Biochemist: The target is the reductase C-terminal domain-containing protein from Caballeronia arvi.

Target sequence: MAGIPRAGDAVFARTSPEDSGATVLHVRGDLLVGVETINRPRNFLLARTAINRGQRLDVDLFGQGAQPLNAALL

Starting nanobody, numbered sequentially: QVQLVESGGGSVQAGGSLRLSCAASGYDLSSYIFGWFRQAPGKEREGVAALDGRDGSTYYADSVKGRFTVSLDNAKNTVYLQMNSLKPEDTALYYCAADDRRGPGDDSSDDDLYWGQGTQVTVSA

The two are predicted to dock like this:
Amino acid sequence: MAGIPRAGDAVFARTSPEDSGATVLHVRGDLLVGVETINRPRNFLLARTAINRGQRLDVDLFGQGAQPLNAALL
Amino acid sequence: QVQLVESGGGSVQAGGSLRLSCAASGYDLSSYIFGWFRQAPGKEREGVAALDGRDGSTYYADSVKGRFTVSLDNAKNTVYLQMNSLKPEDTALYYCAADDRRGPGDDSSDDDLYWGQGTQVTVSA
Repeated sequence: MAGIPRAGDAVFARTSPEDSGATVLHVRGDLLVGVETINRPRNFLLARTAINRGQRLDVDLFGQGAQPLNAALL
Repeated sequence: QVQLVESGGGSVQAGGSLRLSCAASGYDLSSYIFGWFRQAPGKEREGVAALDGRDGSTYYADSVKGRFTVSLDNAKNTVYLQMNSLKPEDTALYYCAADDRRGPGDDSSDDDLYWGQGTQVTVSA
């Protein structure tokens, strides 16, 4: 589910109007638990494998739009 | 020079099977993340499966889970997508992609991945 967080999950979205790109992350605490992407195939691969590996997300780095996903994965 | 070349596409009736291959010349497969993507006419390209070369872990989109299997043959330097129980909705141009995991990347660029040229899969009702 994109958009509305569930209890215990936070949702972080980043969009790009120029190419209709979007990345939506679902985070439980700082644990990445879900991803949805449009026209962002690298973010898809990075997030899916990070979820499989149990990687944490620096939510301040990603959620503020300051850093790319690769740099925000711990 | 690194290259990805897809093969194995074709036409099949619903319920049938196909195996796609992605020959990954110039790669150390254990250093890359691999993905299979597809794009049907008039639709956005979507990720259907991923494989992390570091530990062999895999991901599948809900629409293909239980029907598709991604795997890796180190001896042939090849990534596979086994597609079973195919449906007309699976009709698409299928792409192999690889991420070398270097650099921070840019959220705005398709150039962050290495891409193959694609192979067509057509599933008749």

Structural biologist: Every structure and binding outcome we discuss is computed rather than measured.

Biochemist: Following Asp99Gln, how does the binder compare with the starting design?

Structural biologist: It is predicted to bind worse, so the start remains our baseline. Asp99, in CDR3, packs against target Arg42 and forms a salt bridge with it. The glutamine variant has no reliable modelled pose, plausibly because a neutral amide cannot replace that charge pairing.

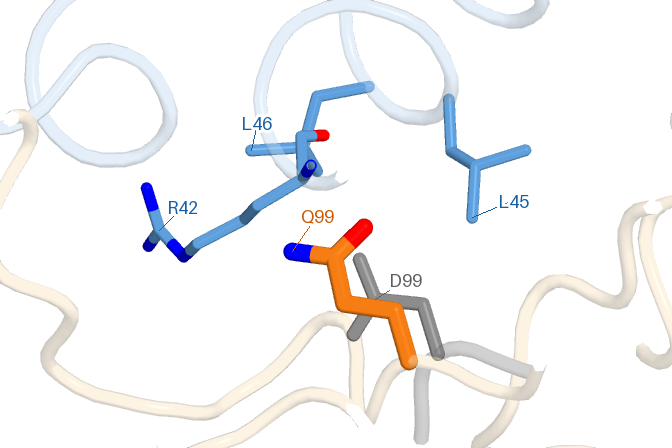
Asp99Gln is shown with the old side chain in gray, the new one in orange, and target Arg42, Leu45 and Leu46 in blue. In every panel, a dashed line is a polar contact in that particular model; the text counts only contacts that most of the models share.

Biochemist: Is the Tyr59Leu variant a tighter or a looser binder than the baseline?

Structural biologist: Looser, by prediction. Tyr59, in CDR2, rests against Phe44 and Arg48 on a target helix, and with leucine the binder cannot be placed with confidence. A purely aliphatic side chain may suit this partly polar spot poorly.

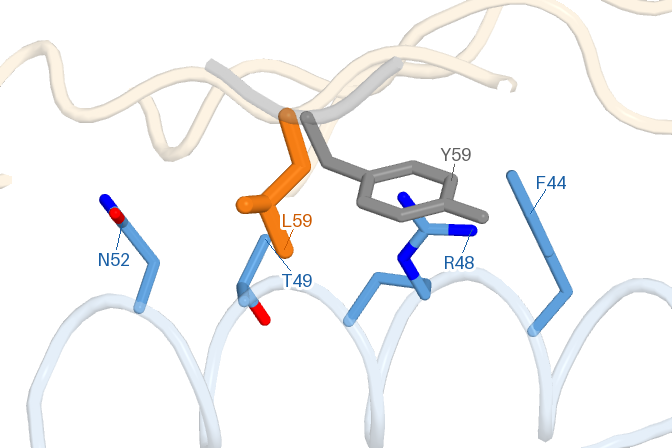
Tyr59Leu is shown with target Phe44, Arg48, Thr49 and Asn52.

Biochemist: What verdict would you give Asp107Glu + Leu113Ala?

Structural biologist: Unfavourable; predicted binding goes down. In CDR3, Asp107 touches target Arg14 and hydrogen-bonds to Arg40 and Asn43, while binder Leu113 covers target Pro41, Arg42 and Leu45. No dependable pose emerges. Either the longer acid or the lost hydrophobic bulk could be responsible.

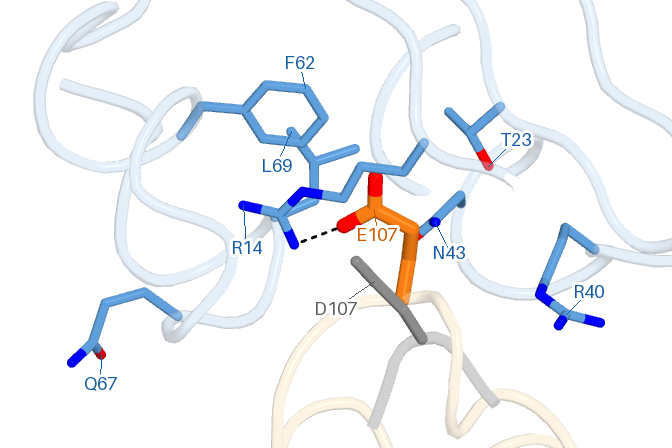
Asp107Glu is shown with target residues including Arg14, Arg40 and Asn43.

Biochemist: What outcome would you anticipate for Tyr59Gln?

Structural biologist: A large predicted improvement, making this the new baseline. Glutamine gives up target Phe44 but stays against Arg48, and it both packs and hydrogen-bonds with Asn52. Binder Tyr60 also gains a backbone hydrogen bond to target Arg48. Since leucine fares worse here, the polar amide probably matters more than simply removing the ring.

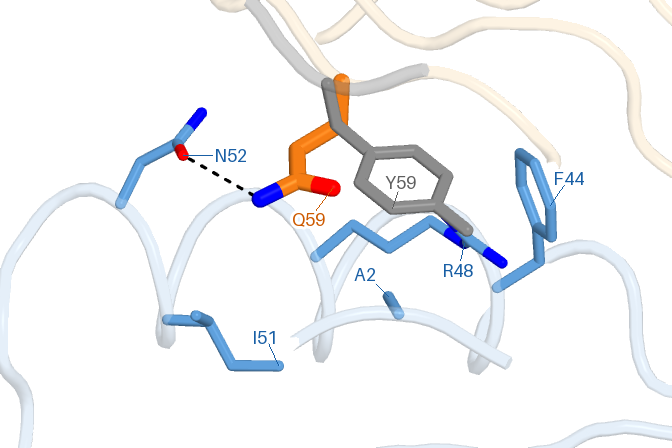
Tyr59Gln is shown with target Phe44, Arg48, Ile51 and Asn52.

Biochemist: Should Leu113Trp be avoided?

Structural biologist: Yes, predicted binding drops sharply. Leucine fits against target Pro41, Arg42 and Leu45, near the start of the helix, whereas tryptophan yields no convincing complex. The indole is probably too large for the space.

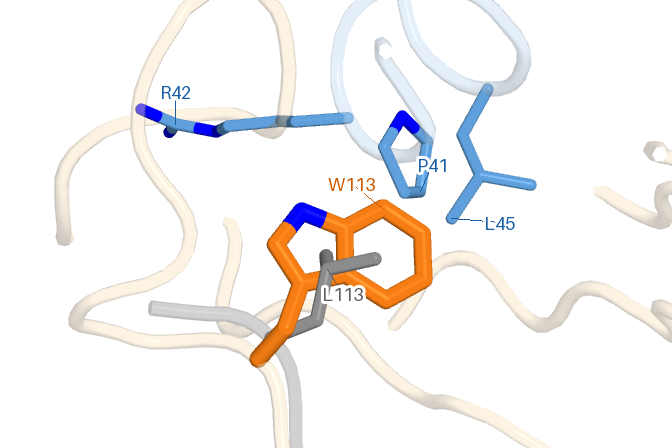
Leu113Trp is overlaid on the earlier design's pose, with target Pro41, Arg42 and Leu45.

Biochemist: How does Leu113Val compare with the baseline?

Structural biologist: It is predicted to bind comparably. Valine keeps target Pro41 and Arg42 but no longer reaches Leu45, while binder Arg101 gains a backbone hydrogen bond to target Asn70. A smaller aliphatic group seems tolerated, though Leu113 stays.

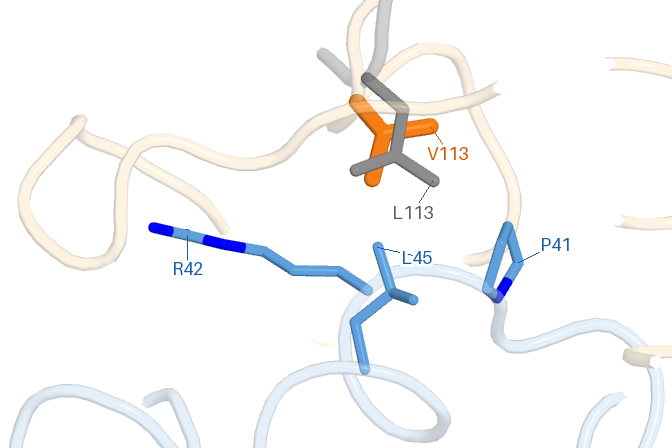
Leu113Val is shown with target Pro41, Arg42 and Leu45.

Biochemist: Is the Leu113Ile variant tighter or looser?

Structural biologist: Neither; computed affinity roughly matches the baseline, which stands. Like valine, isoleucine holds target Pro41 and Arg42 and loses Leu45. The bond from binder Arg101 to target Asn70 appears again, and a backbone hydrogen bond to target Arg42 shifts from binder Pro104 to Gly105. These loop adjustments may offset the lost packing.

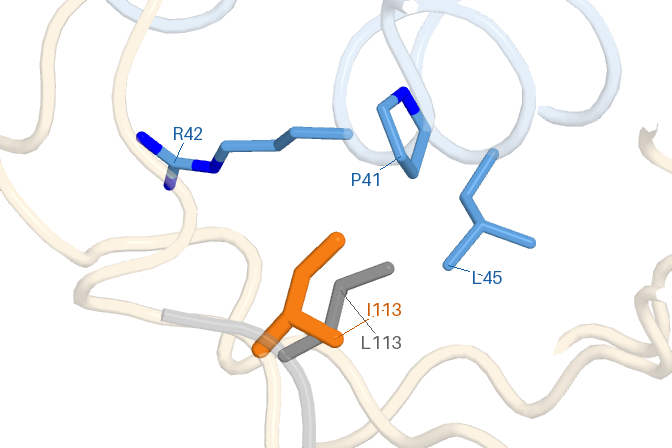
Leu113Ile is shown with target Pro41, Arg42 and Leu45.

Biochemist: What is your verdict on Ser108Thr?

Structural biologist: Neutral; predicted binding is flat, and the swap is not kept. Either residue at this CDR3 position only grazes target Arg40, so the added methyl group apparently has little to engage.

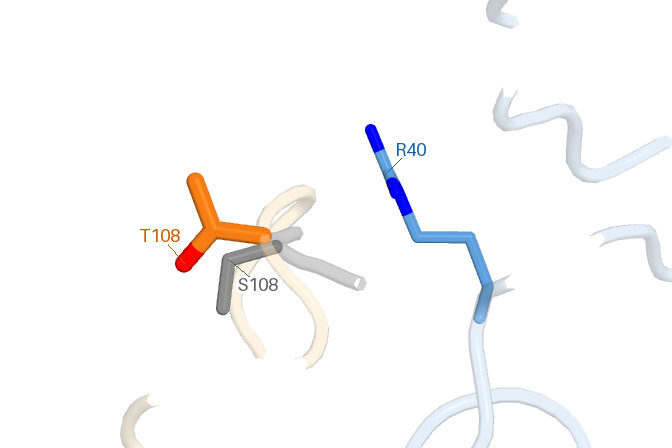
Ser108Thr is shown with target Arg40.

Biochemist: What would you anticipate from Gly105Leu?

Structural biologist: A steep predicted decline. Gly105, in CDR3, just brushes target Arg42 and Pro68, yet leucine leaves the binder without a trustworthy pose. The loop may need glycine's small size or backbone freedom, which light contacts alone would not reveal.

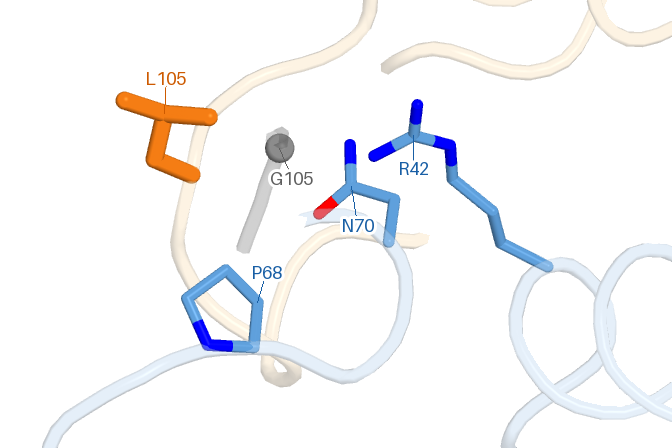
Gly105Leu is shown with target Arg42, Pro68 and Asn70.

Biochemist: Should Ile33Leu be avoided?

Structural biologist: No, it boosts predicted binding and joins the baseline. In CDR1, both isomers lie against target Leu45, Leu46 and Thr49, so the contacts do not explain the gain. Leucine's different branching may fit this largely hydrophobic helix face better.

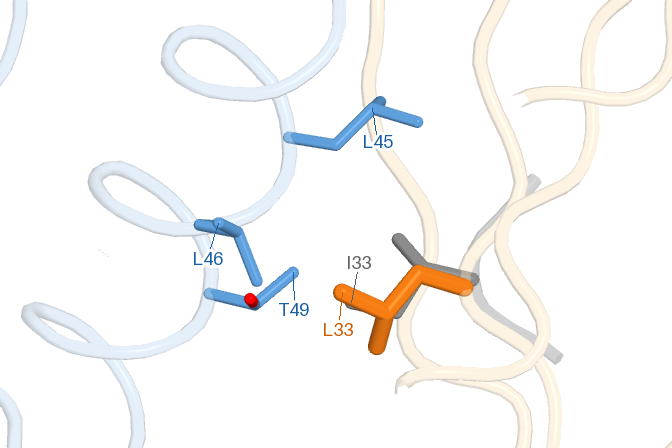
Ile33Leu is shown with target Leu45, Leu46 and Thr49.

Biochemist: Following Leu51Ser, how does the binder compare?

Structural biologist: It is expected to bind worse than the baseline. Both residues at this CDR2 position hardly reach target Thr49, but their neighbours change. Binder Ala50 gains packing with target Phe44, Leu45 and Arg48, while binder Arg54 loses its packing with target Arg53 and binder Ser57 its hydrogen bond to target Asn52. Leucine may support the loop from within.

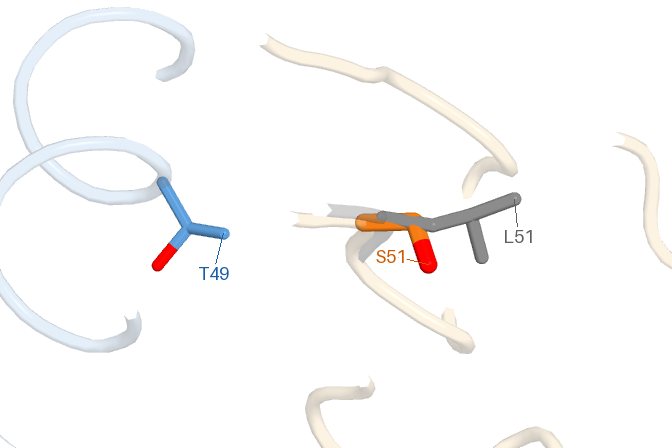
Leu51Ser is shown with target Thr49.

Biochemist: Does Gly35Leu + Arg54Asn give a tighter or a looser binder?

Structural biologist: Far looser, in the prediction. Gly35, in CDR1, skims target Leu45, and Arg54, in CDR2, leans on target Arg53 despite their like charges. The variant has no reliable pose. Leucine might crowd the helix, but this trial cannot separate the two swaps.

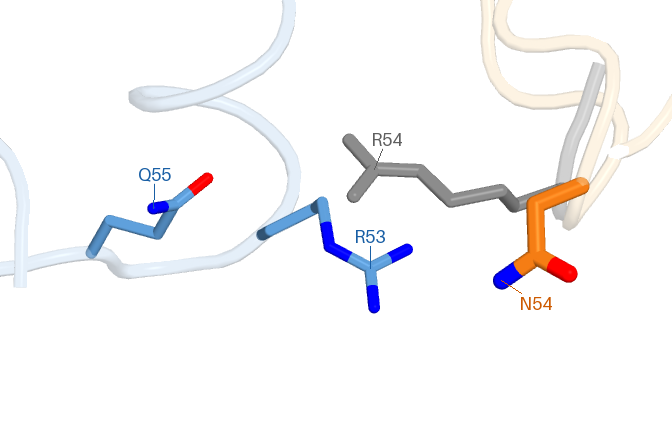
Arg54Asn is overlaid on the earlier design's pose, with target Arg53 and Gln55.

Biochemist: What verdict would you give Ser57Arg + Ser109Ala?

Structural biologist: Favourable; predicted binding goes up, and both enter the baseline. In CDR2, Ser57 packs and hydrogen-bonds with target Asn52; arginine keeps the packing and bonds to that residue's backbone. In CDR3, Ser109 has no lasting contact, whereas alanine lightly meets target Asp19, Asn39, Arg40 and Pro41.

Elsewhere, binder Asp107 gains a salt bridge to target Arg40, binder Asp111 settles against target Arg42, and binder Arg101 gains its backbone bond to target Asn70. Binder Pro104 loses its backbone bond to target Arg42. Neither swap can take the credit alone.

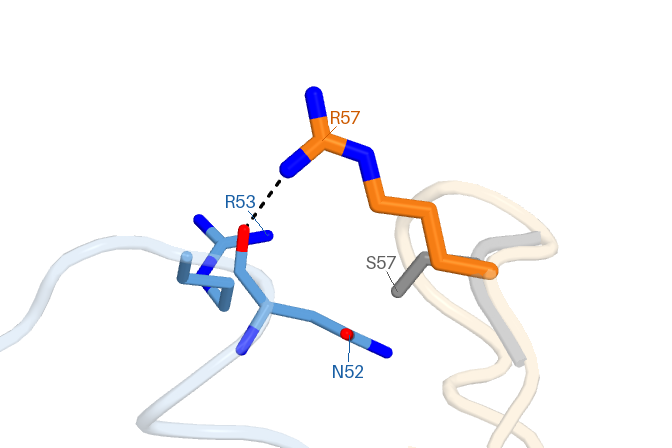
Ser57Arg is shown with target Asn52 and Arg53.

Biochemist: What outcome would you expect for Leu113Phe?

Structural biologist: A large decline in predicted binding. Leucine's fit against target Pro41, Arg42 and Leu45 gives way to an uncertain pose. Taken with tryptophan, valine and isoleucine, this suggests a site that accepts branched aliphatic groups but lacks room for aromatic rings.

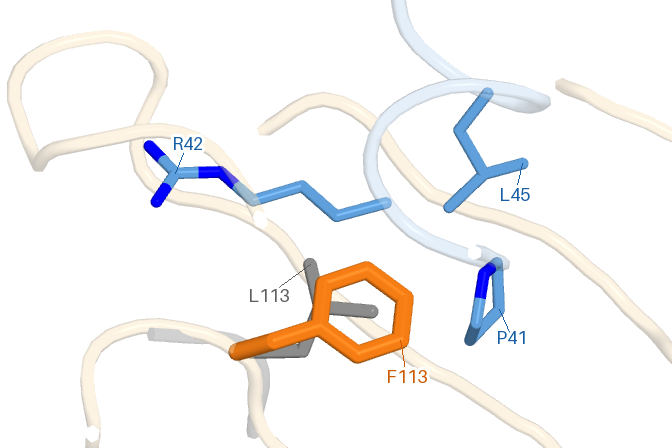
Leu113Phe is shown with target Pro41, Arg42 and Leu45.

Biochemist: Should Arg54Ser be avoided?

Structural biologist: Not necessarily; it is predicted to be neutral, though Arg54 stays. Serine replaces the like-charge contact with target Arg53 with a hydrogen bond. However, binder Asp55 loses its salt bridge to that arginine, binder Arg101 now brings a positive charge near it, and binder Asp52 stops packing against target Thr49. The gains and losses seem to cancel.

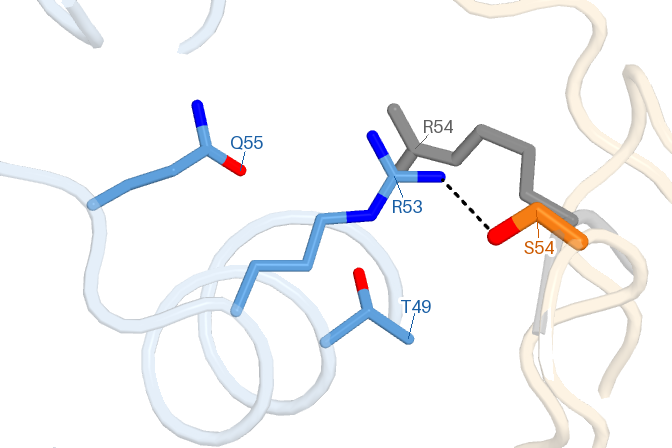
Arg54Ser is shown with target Thr49, Arg53 and Gln55.

Biochemist: How does Ala109Tyr compare with the baseline?

Structural biologist: It is predicted to bind worse. Alanine's light touches on target Asp19, Asn39, Arg40 and Pro41 disappear, and tyrosine finds no steady partner. Binder Arg101, Asp107 and Asp111 also lose their recently gained contacts with target Asn70, Arg40 and Arg42, respectively. The bulky ring may shift CDR3.

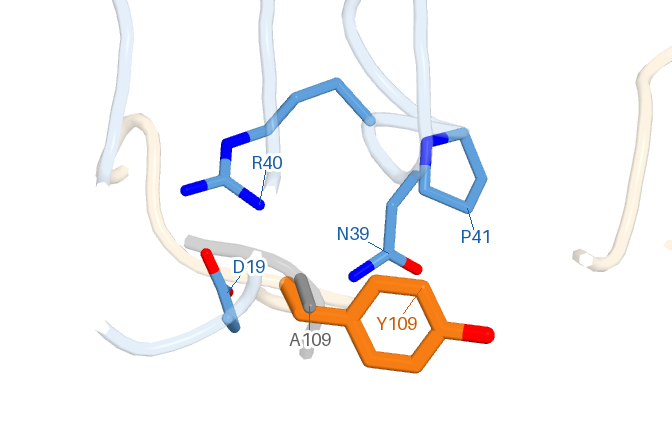
Ala109Tyr is shown with target Asp19, Asn39, Arg40 and Pro41.

Biochemist: Is the Arg57Pro variant tighter or looser?

Structural biologist: Much looser, as modelled. Proline still touches target Asn52 but loses the hydrogen bond to its backbone. Binder Arg54 also loses its packing with target Arg53, and binder Arg101 its bond to target Asn70. Proline donates no hydrogen bond and restricts the backbone, and both properties could contribute.

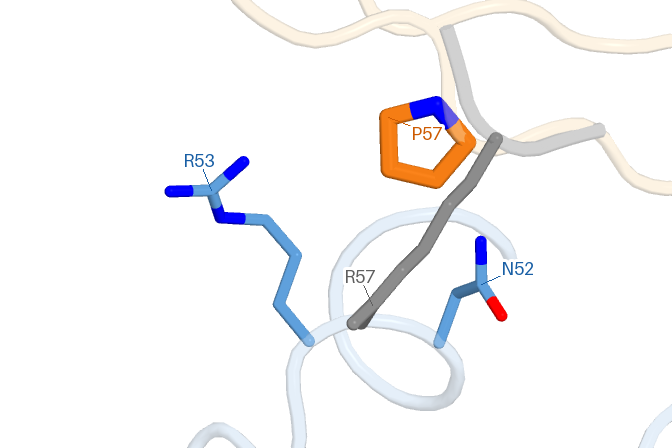
Arg57Pro is shown with target Asn52 and Arg53.

Biochemist: Which design comes out best overall?

Structural biologist: The one carrying Ile33Leu + Ser57Arg + Tyr59Gln + Ser109Ala. It is predicted to bind far better than the start, with a confidently modelled interface.

Final sequence: QVQLVESGGGSVQAGGSLRLSCAASGYDLSSYLFGWFRQAPGKEREGVAALDGRDGRTQYADSVKGRFTVSLDNAKNTVYLQMNSLKPEDTALYYCAADDRRGPGDDSADDDLYWGQGTQVTVSA

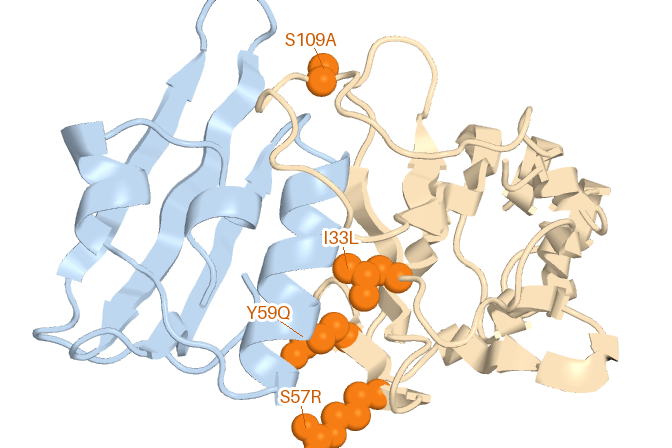
The whole final complex shows the target in pale blue and the binder in pale orange, with side chains that differ from the start as orange spheres.

Biochemist: So what does this target want from a binder?

Structural biologist: The predictions favour hydrophobic cover for its helix face, with polar partners around it. Binder Leu33, Leu113 and the unvaried framework residues Phe37 and Trp115 together cover target Pro41, Phe44, Leu45, Leu46 and Thr49. Leucine is preferred to isoleucine at binder position 33, while leucine, isoleucine or valine serves at 113.

The target's arginines pair with binder acids: Asp99 with Arg42, Asp52 and Asp55 with Arg53, and Asp107 with Arg14 and Arg40. Near target Asn52, the predictions favour hydrogen-bonding side chains, namely binder Gln59 and also Arg57, whose benefit is seen only together with Ala109.

They also favour keeping the binder's Gly105, Leu51 and a small residue at 109, although these hardly touch the target. The swaps to avoid are aromatics at 113, tyrosine at 109, proline at 57, leucine at 59 or 105, and a neutral amide in place of Asp99. Asp107Glu + Leu113Ala and Gly35Leu + Arg54Asn are disfavoured as pairs, with their individual effects unresolved.